# Mutations in an antibody Fv designed against a Burkholderiales GTP-binding protein

Target, a GTP-binding protein from Burkholderiales (possibly a single domain): MELLNHDLTHEFPQYLGKMSGLKASDAHFSTLCERYDAHNHTITQYEQGKTAIADDALEVMKKERLELKDAIYQLLKAD

Starting Fv, with heavy chain (HC) and light chain (LC) each numbered sequentially: VH: EVTLKESGPALVKPTQTLTLTCTFSGFSLSDDGIGGGWIRQPPGKALEWLANIDDDDKKKYNPSLKNRLTISKDTSKNQVVLTMTNMDPVDTATYYCARDVDGRFDVWGQGTMVTVSS VL: DIQMTQSPSSLSASVGDRVTITCLASEDIVFYLAWYQQKPGKAPKLLIYARSRLQSGVPSRFSGSGSGTDYTLTISSLQPEDFATYYCQQHFPPPYTFGGGTKVEIK

Structure prediction before any mutation:
């Protein structure tokens, strides 16, 4: 089984411990991660050809994934 | 053609418990990623979210009303039920049920007006 | 709780005008902003979600933009049927919260 290229553990390898801690203790952070993971899962299904989507719609989803990643990063760096 | 219909009493007395039922038609509450929610609107005022229940039976409540609200789902009847305890005249409002998709409400019932008075 | 502040609270405009309504969130909501239209005596109707995604069946004269805490609904050419009250709503973290509404009146 192959890991997703953009899952949070690959995007933030330097923050693995802090992510686990924040997911358990901070509902807002946990929500961000859930939203990112759902978005990333949907994008991966489109890129693997499992669900059809227009190229423009996929680019919007990729921008949204980046915005979610940036929001997560701001919380991870804030200590 | 998803439709939602609220049912329940139009008049309740202060301190009584309000029970509202939302019946979904044309769609199943057990479908992935689909939930039910309740929103109210006092006459001439803004919308206020009350509670959501998702397809996994996870419940979310407005924290200002948390101790007064209970939401549940009966998948066999395709219904979502809201119970609100200790009603007060300030709770007079139109109560809407709505289909919840990721925190947005894409289909609404017509609403039911609930008046709380002696 | 994330407070949503809409402005203006009301406006009057002529058919064909470009109308802009703003919504400010007290915290970053990333892009999870929805817009609803409500006509008197009717339930709200979803227009836009996730900042700029148009709900099925909504005319293309409605558009949404913004980021972070600042969001805008634009009606590019106001029509007589657009007379209504408009609400923003953040749909990121619960509790989900609505703006106070903007009443749009057609002159």
């Amino acid at each position: 089984m192959e890991l997703l290229n953009h899952d949070l553990t690959h995007e933030f390898p330097q923050y693995l411990g802090k992510m686990s801690g924040l997911k358990a203790s901070d509902a807002h952070f946990s929500t961000l991660c859930e939203r990112y993971d759902a978005h990333n899962h949907t994008i991966t299904q489109y890129e693997q050809g499992k669900t059809a989507i227009a190229d423009d719609a996929l680019e919007v989803m990729k921008k949204e994934r980046l915005e979610l990643k940036d929001a997560i990063y701001q919380l991870l760096k804030a200590d | 053609e998803v439709t939602l219909k609220e049912s329940g009493p139009a008049l309740v007395k202060p301190t009584q418990t309000l029970t509202l039922t939302c019946t979904f038609s044309g769609f199943s509450l057990s479908d992935d990623g689909i939930g039910g929610g309740w929103i109210r609107q006092p006459p001439g005022k803004a919308l206020e979210w009350l509670a959501n229940i998702d397809d996994d039976d996870k419940k979310k409540y407005n924290p200002s009303l948390k101790n007064r609200l209970t939401i549940s789902k009966d998948t066999s009847k395709n219904q979502v039920v809201l119970t609100m305890t200790n009603m007060d005249p300030v709770d007079t409002a139109t109560y809407y049920c709505a289909r919840d998709v990721d925190g947005r409400f894409d289909v609404w019932g017509q609403g039911t007006m609930v008046t709380v008075s002696s | 709780d994330i407070q949503m502040t809409q402005s203006p609270s009301s406006l009057s405009a002529s058919v064909g005008d470009r109308v802009t309504i703003t919504c400010l969130a007290s915290e970053d909501i990333v892009f999870y902003l929805a817009w609803y239209q409500q006509k008197p005596g009717k339930a709200p109707k979803l227009l836009i979600y996730a900042r700029s995604r148009l709900q099925s069946g909504v005319p293309s004269r409605f558009s949404g933009s913004g980021s972070g805490t600042d969001y805008t609904l634009t009606i590019s050419s106001l029509q007589p049927e657009d007379f209504a009250t408009y609400y923003c709503q953040q749909h990121f973290p619960p509790p989900y919260t609505f703006g106070g509404g903007t009443k749009v009146e057609i002159k």

All structures and binding effects described here are computed predictions, and none has been measured.

## Round 1: HC D102Y, LC R51G and LC P93V

HC Asp102, in CDR-H3, makes a backbone hydrogen bond with target Arg35. LC Arg51, in CDR-L2, forms a salt bridge with target Glu67 and lies near the like-charged Lys63. LC Pro93, in CDR-L3, grazes target His28.

Swap in all three mutations and the predicted binding ends up far weaker, so the starting design remains the reference, the best design so far. The variant cannot be placed reliably on the target. Loss of the salt bridge is a plausible cause, although the three effects cannot be separated.

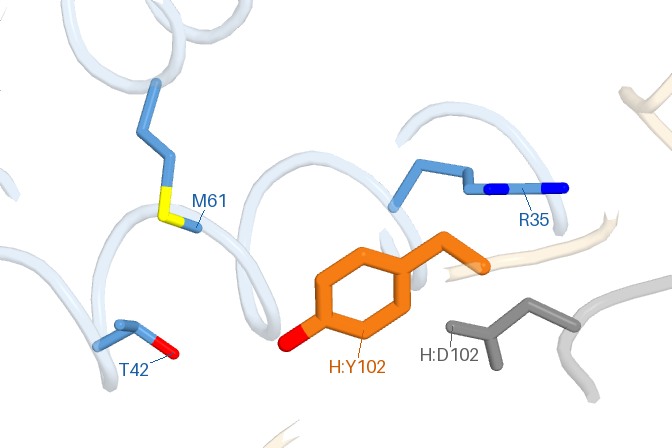
HC D102Y with target Arg35, Thr42 and Met61, showing the old side chain in gray, the new one in orange and target residues in blue. Throughout, dashed lines are the polar contacts of just the one model drawn; the text counts only contacts that most of the models share.

## Round 2: LC H91E

LC His91, in CDR-L3, makes a backbone hydrogen bond with target Arg35. In the model, the H91E variant seems to bind more strongly than the reference, and it takes over that role.

LC Glu91 has no persistent target contact, so direct contacts do not explain the gain. A negative charge in the neighbourhood of target Arg35 may offer longer-range attraction.

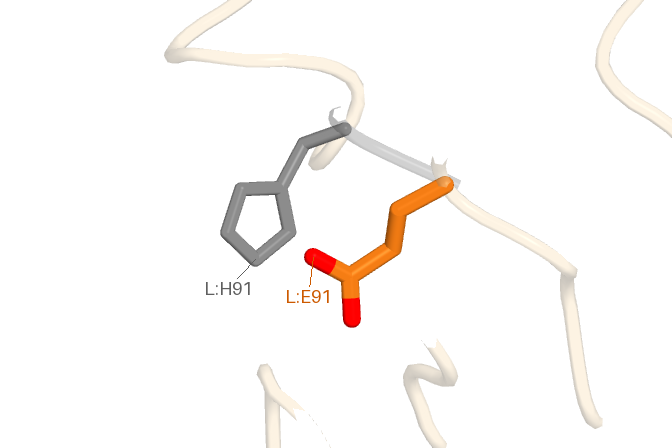
LC H91E, with no target residue near enough to draw.

## Round 3: LC R51Y

LC Arg51 pairs with target Glu67, close to target Lys63. Against the reference, R51Y is predicted to leave the Fv a far poorer binder, and it is dropped.

No dependable binding geometry emerges. Tyrosine removes any repulsion from the lysine but cannot form a salt bridge, which suggests that attraction to the glutamate matters more.

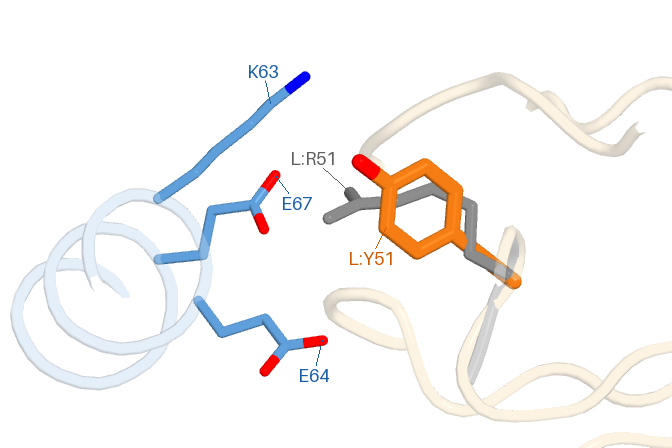
LC R51Y, overlaid on the earlier design's pose, with target Lys63, Glu64 and Glu67.

## Round 4: LC F31Y

LC Phe31, in CDR-L1, lies against Glu64, Glu67 and Leu68 on a target helix. With F31Y, computed affinity worsens sharply, and phenylalanine stays.

LC Tyr31 touches the same residues, and LC Val30 gains contact with target Leu68, so the contacts give no clear reason for the drop. The added hydroxyl may be costly to bury without a good hydrogen-bond partner.

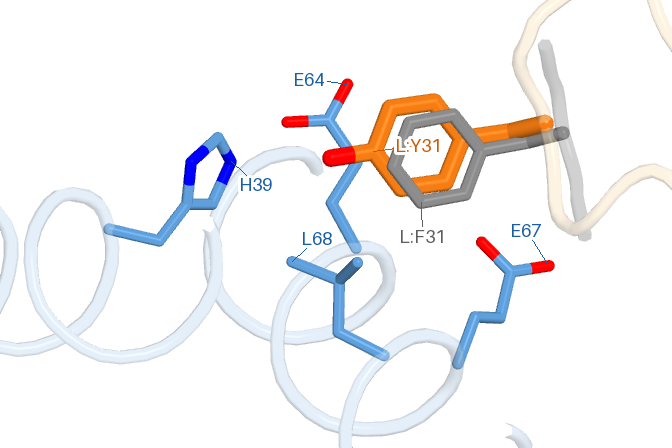
LC F31Y with target His39, Glu64, Glu67 and Leu68.

## Round 5: LC R51N

LC Arg51, the salt-bridge partner of target Glu67, becomes a shorter, neutral amide. Swap in R51N and the Fv ends up a much weaker binder in the prediction, leaving the reference unchanged.

The variant's position on the target is uncertain. Together with R51Y, this suggests that polarity cannot substitute for arginine's charge and reach.

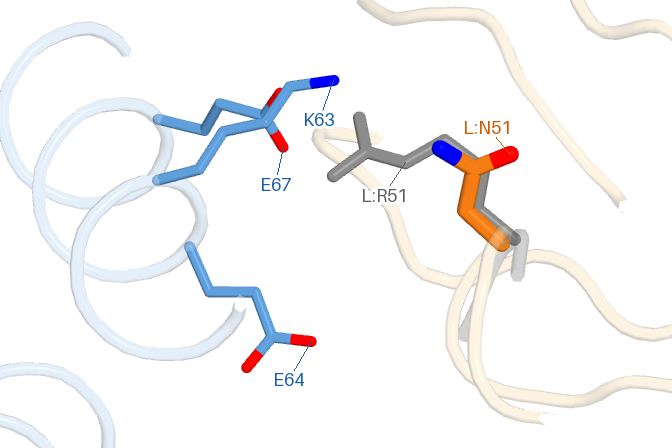
LC R51N with target Lys63, Glu64 and Glu67.

## Round 6: LC A50N

LC Ala50, in CDR-L2, only brushes target Glu64. The modelled A50N variant seems to bind about as strongly as the reference and is not adopted.

LC Asn50 makes the same marginal contact. Its amide apparently fits but finds no useful partner.

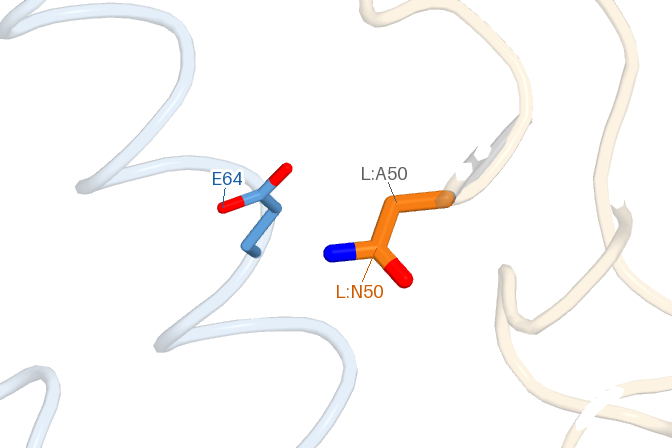
LC A50N with target Glu64.

## Round 7: LC F31I, Y32K and F92W

LC Phe31 contacts target Glu64, Glu67 and Leu68. Its CDR-L1 neighbour Tyr32 rests against target Arg35 and Leu68 and hydrogen-bonds to the arginine. LC Phe92, in CDR-L3, covers target His28, Thr31, Leu32 and Arg35.

Against the reference, this combination is predicted to give a far poorer binder, and it is discarded. No reliable complex is obtained. Lysine could repel target Arg35, while isoleucine and tryptophan could disturb the packing, but no single mutation can be blamed.

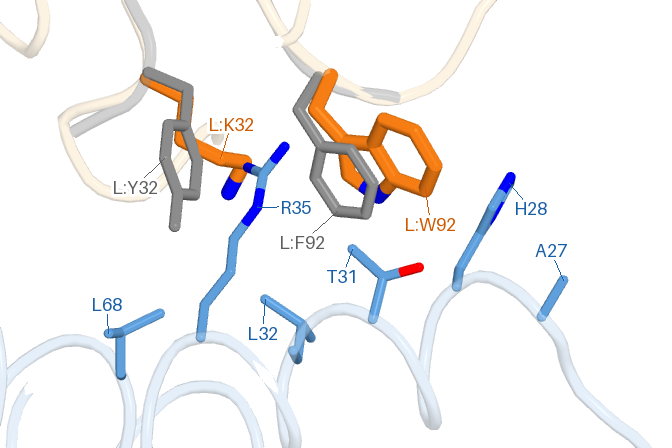
LC F92W and Y32K, overlaid on the earlier design's pose, with target residues including His28, Thr31, Leu32, Arg35 and Leu68.

## Round 8: LC P93N

In the reference, LC Pro93 sits against target His28. With P93N, predicted affinity is roughly maintained, and proline is retained.

LC Asn93 instead contacts target Thr31 and hydrogen-bonds to it. LC Glu91 and Phe92 gain backbone hydrogen bonds with target Arg35, LC Val30 reaches target Leu68, and LC Arg51 is no longer near target Lys63. These changes bring no clear benefit, perhaps because proline's packing and rigidity are given up in exchange.

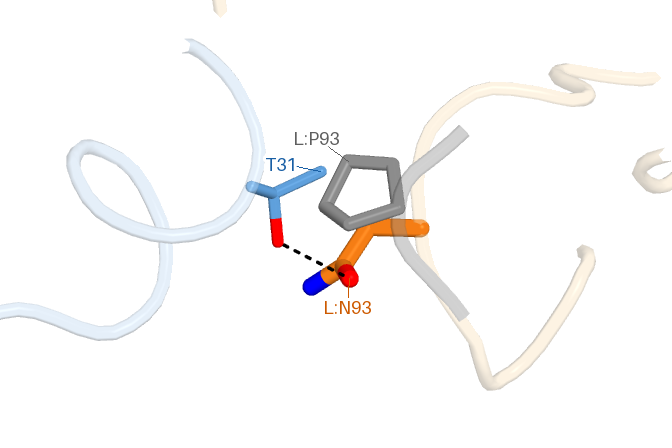
LC P93N with target Thr31, the old binder overlaid on the new pose.

## Round 9: LC P94Q

LC Pro94, in CDR-L3, makes only glancing contact with target His28. Swap in P94Q and the Fv is expected to end up a weaker binder, so the reference stands.

LC Gln94 has no consistent target contact. Since so little contact is lost, the proline may serve mainly to shape the loop carrying LC Phe92.

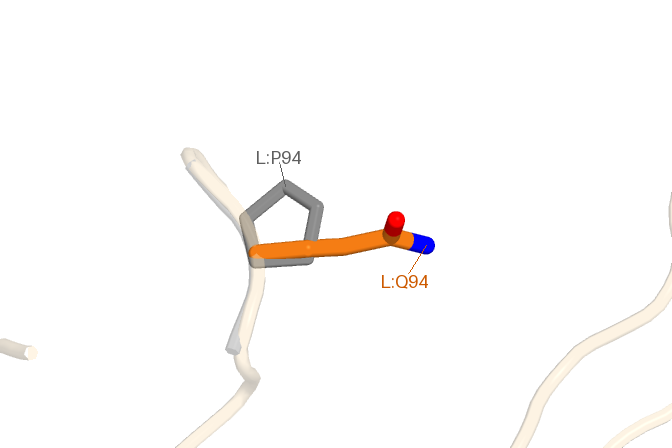
LC P94Q, with no target residue near enough to draw.

## Round 10: LC V30K, Y32E and F92I

LC Val30, in CDR-L1, contacts target Glu67 and Ala71. LC Tyr32 engages target Arg35 and Leu68, and LC Phe92 spans target His28, Thr31, Leu32 and Arg35.

In the model, this variant seems to bind far less strongly than the reference, and it is set aside. Its binding geometry is unresolved. Although the new charges could in principle complement target Glu67 and Arg35, they probably fail to repay the loss of nonpolar and aromatic packing. The individual contributions are unknown.

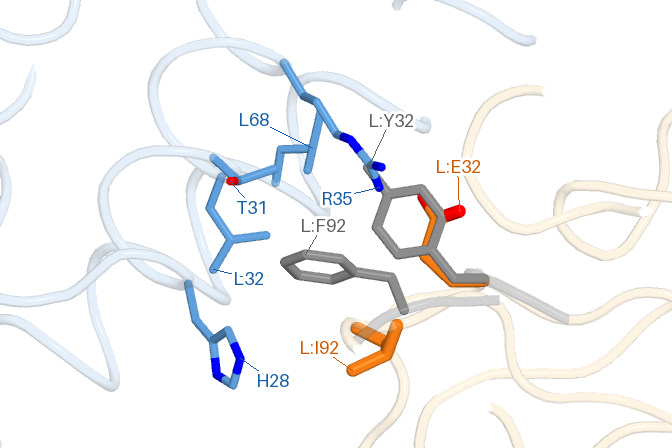
LC F92I and Y32E, overlaid on the earlier design's pose, with target His28, Thr31, Leu32, Arg35 and Leu68.

## Round 11: LC V30N

LC Val30 presents a small nonpolar surface to target Glu67 and Ala71. Against the reference, V30N is predicted to leave the Fv a much poorer binder, and valine is kept.

LC Asn30 touches target Leu68 instead. LC Phe92 loses contact with target Leu32, and LC Arg51 no longer lies near target Lys63. A polar amide probably suits this patch poorly, with effects extending to the packing of CDR-L3.

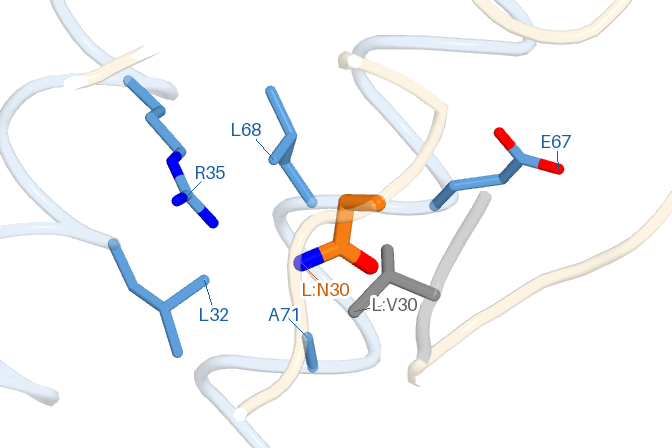
LC V30N with target Leu32, Arg35, Glu67, Leu68 and Ala71.

## Round 12: LC V30I, F31H and R53H

LC Val30 and Phe31 together cover target Glu64, Glu67, Leu68 and Ala71, while LC Arg53, in CDR-L2, forms a salt bridge with target Glu64. With these three mutations, computed affinity falls steeply, and none is carried forward.

The model gives no trustworthy placement. Histidine is shorter than arginine and mostly neutral, so the salt bridge may be lost, but altered packing at LC positions 30 and 31 could also contribute.

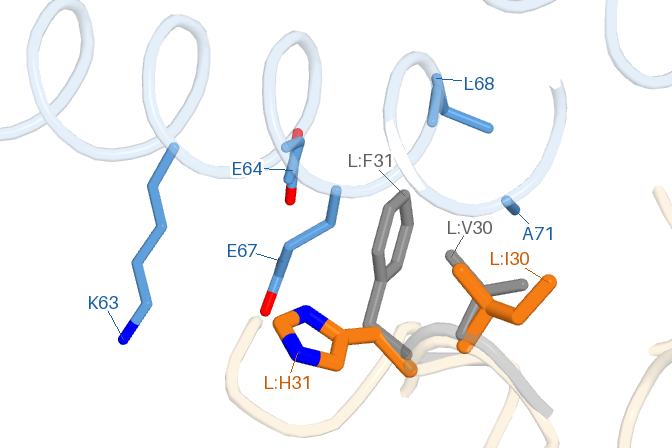
LC V30I and F31H, overlaid on the earlier design's pose, with target Lys63, Glu64, Glu67, Leu68 and Ala71.

## Round 13: LC D28N

LC Asp28, in CDR-L1, has no persistent contact with the target. Swap in D28N and the Fv ends up a stronger predicted binder. This variant, which also carries LC H91E, becomes the reference.

LC Asn28 makes no lasting contact either, so the reason is uncertain. Removing a negative charge may ease the loop's approach to the acidic surface around target Glu64 and Glu67.

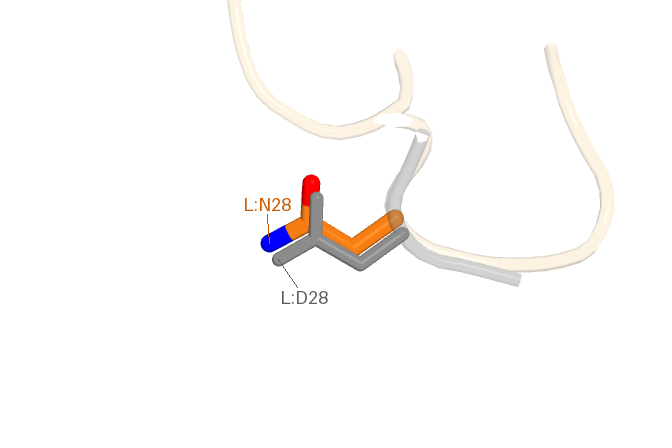
LC D28N, with no target residue near enough to draw.

## Round 14: LC R53K

LC Arg53 forms a salt bridge with target Glu64. The modelled R53K variant seems to bind far less strongly than the reference and is not adopted.

LC Lys53 preserves the bridge, while LC Val30 loses contact with target Ala71. Lysine's shorter reach may shift the fit, but these contacts do not readily explain so large a drop.

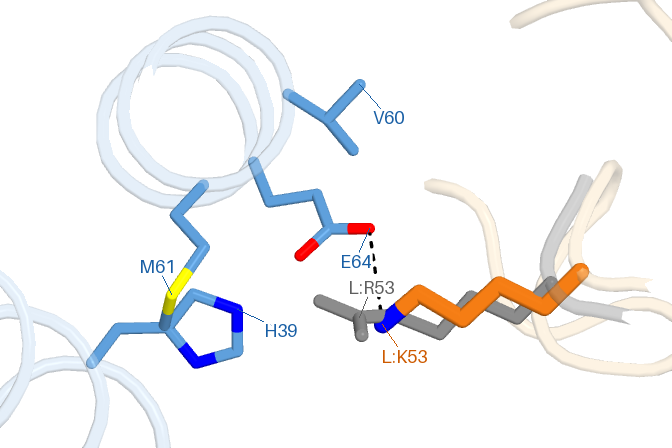
LC R53K with target His39, Val60, Met61 and Glu64.

## Round 15: LC A50V

LC Ala50 lightly touches target Glu64. Against the reference, A50V is predicted to leave the Fv a far poorer binder, so alanine stays.

LC Val50 makes no stable target contact, and LC Val30 loses target Ala71. Because asparagine is tolerated here, size alone is an unlikely cause. Valine's branching next to the backbone may disturb the loop that presents LC Arg51 and Arg53.

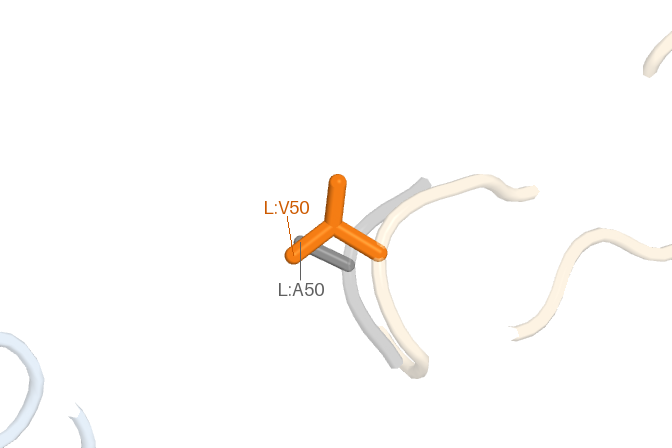
LC A50V, with no target residue near enough to draw.

## Round 16: LC E27N, R53K and P93A

LC Glu27, in CDR-L1, has no regular target contact. LC Arg53 pairs with target Glu64, and LC Pro93 rests on target His28. With the three mutations together, predicted affinity improves, and the variant becomes the reference.

LC Asn27 now lies against target His28, which also gains a backbone hydrogen bond with LC Asn28. LC Lys53 keeps the salt bridge, and LC Ala93 skims target Thr31 and Arg35. That arginine gains a salt bridge with HC Asp102 and a backbone hydrogen bond with LC Glu91. LC Val30 loses target Ala71, and LC Arg51 is no longer close to target Lys63.

Closer engagement of target His28 and Arg35 plausibly explains the gain, but the credit belongs to the combination. R53K alone is strongly unfavorable in round 14, so its companions may either offset its cost or change its setting.

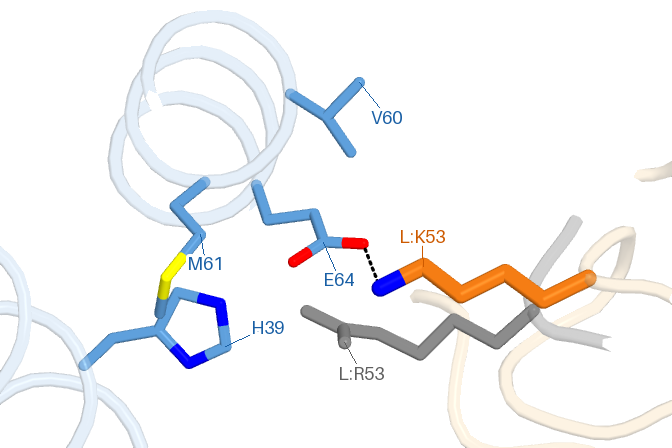
LC R53K with target His39, Val60, Met61 and Glu64.

## Round 17: LC Y32F

In the current reference, LC Tyr32 lies against target Arg35 without hydrogen-bonding to it. Swap in Y32F and the Fv is predicted to bind much like the reference, which is retained.

LC Phe32 keeps that contact and adds target Leu68. The ring, more than the hydroxyl, appears to be what matters in this background.

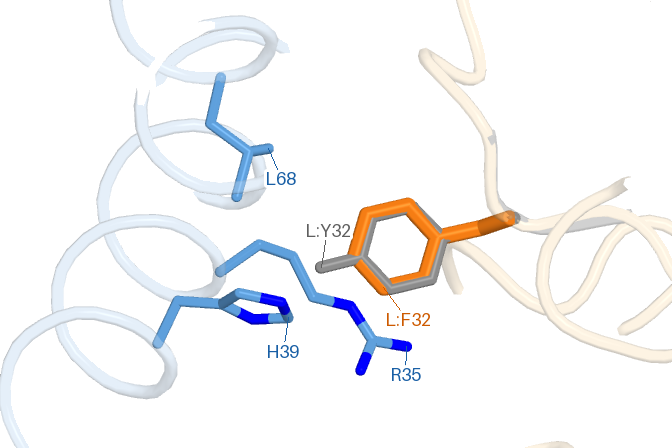
LC Y32F with target Arg35, His39 and Leu68.

## Round 18: LC F31H

LC Phe31 still covers target Glu64, Glu67 and Leu68. In the model, the F31H variant seems to bind less strongly than the reference, and it is not kept.

LC His31 contacts target Glu64 and hydrogen-bonds to Glu67 but loses Leu68. The polar bond probably does not repay the lost hydrophobic packing. As with F31Y, a more polar ring fares worse than phenylalanine.

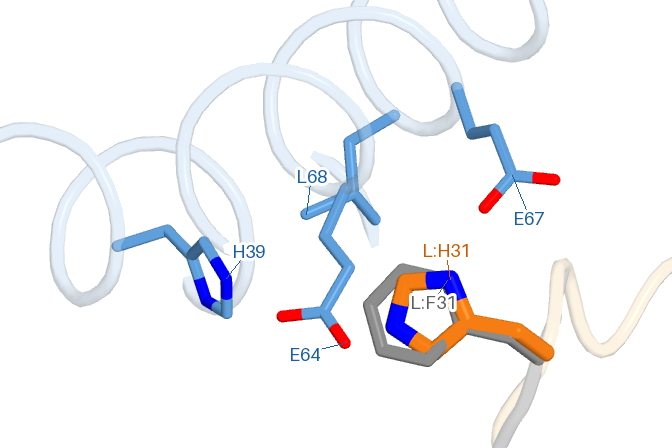
LC F31H with target His39, Glu64, Glu67 and Leu68.

## Final design: LC E27N, D28N, R53K, H91E and P93A

The best design overall is the round 16 variant, whose HC is unchanged. It is predicted to bind far more strongly than the starting Fv, and its interface is modelled with confidence.

Final sequence: VH: EVTLKESGPALVKPTQTLTLTCTFSGFSLSDDGIGGGWIRQPPGKALEWLANIDDDDKKKYNPSLKNRLTISKDTSKNQVVLTMTNMDPVDTATYYCARDVDGRFDVWGQGTMVTVSS VL: DIQMTQSPSSLSASVGDRVTITCLASNNIVFYLAWYQQKPGKAPKLLIYARSKLQSGVPSRFSGSGSGTDYTLTISSLQPEDFATYYCQQEFAPPYTFGGGTKVEIK

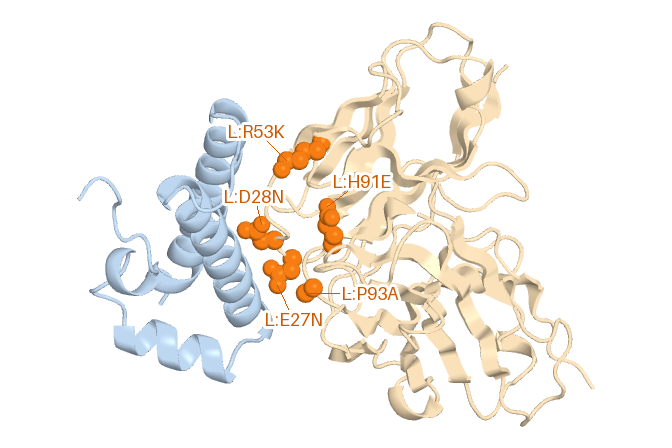
The whole final complex, with the target in pale blue, the binder in pale orange and side chains that differ from the start as orange spheres.

## What this target wants from a binder

The predictions favor an interface carried mainly by the LC, with nonpolar side chains against the target's helices. LC Val30 and Phe31 cover the region around target Leu68, and the polar replacements tried singly at either position lower predicted affinity. LC position 32 accepts tyrosine or phenylalanine against target Arg35. LC Phe92 covers target His28, Thr31, Leu32 and Arg35, although it is never mutated alone.

Around this core, the predictions favor complementary charges: LC Arg51 for target Glu67, a basic residue at LC position 53 for target Glu64, and HC Asp102 for target Arg35. Glutamate is preferred to histidine at LC position 91, and asparagine to aspartate at LC position 28. LC Lys53 is favored only in combination with LC Asn27, which contacts target His28, and LC Ala93.

The predictions argue against neutralizing LC Arg51, replacing several core residues at once, placing valine at LC position 50, or exchanging LC Pro94 for glutamine. An added hydrogen bond or a preserved salt bridge does not by itself ensure better predicted binding.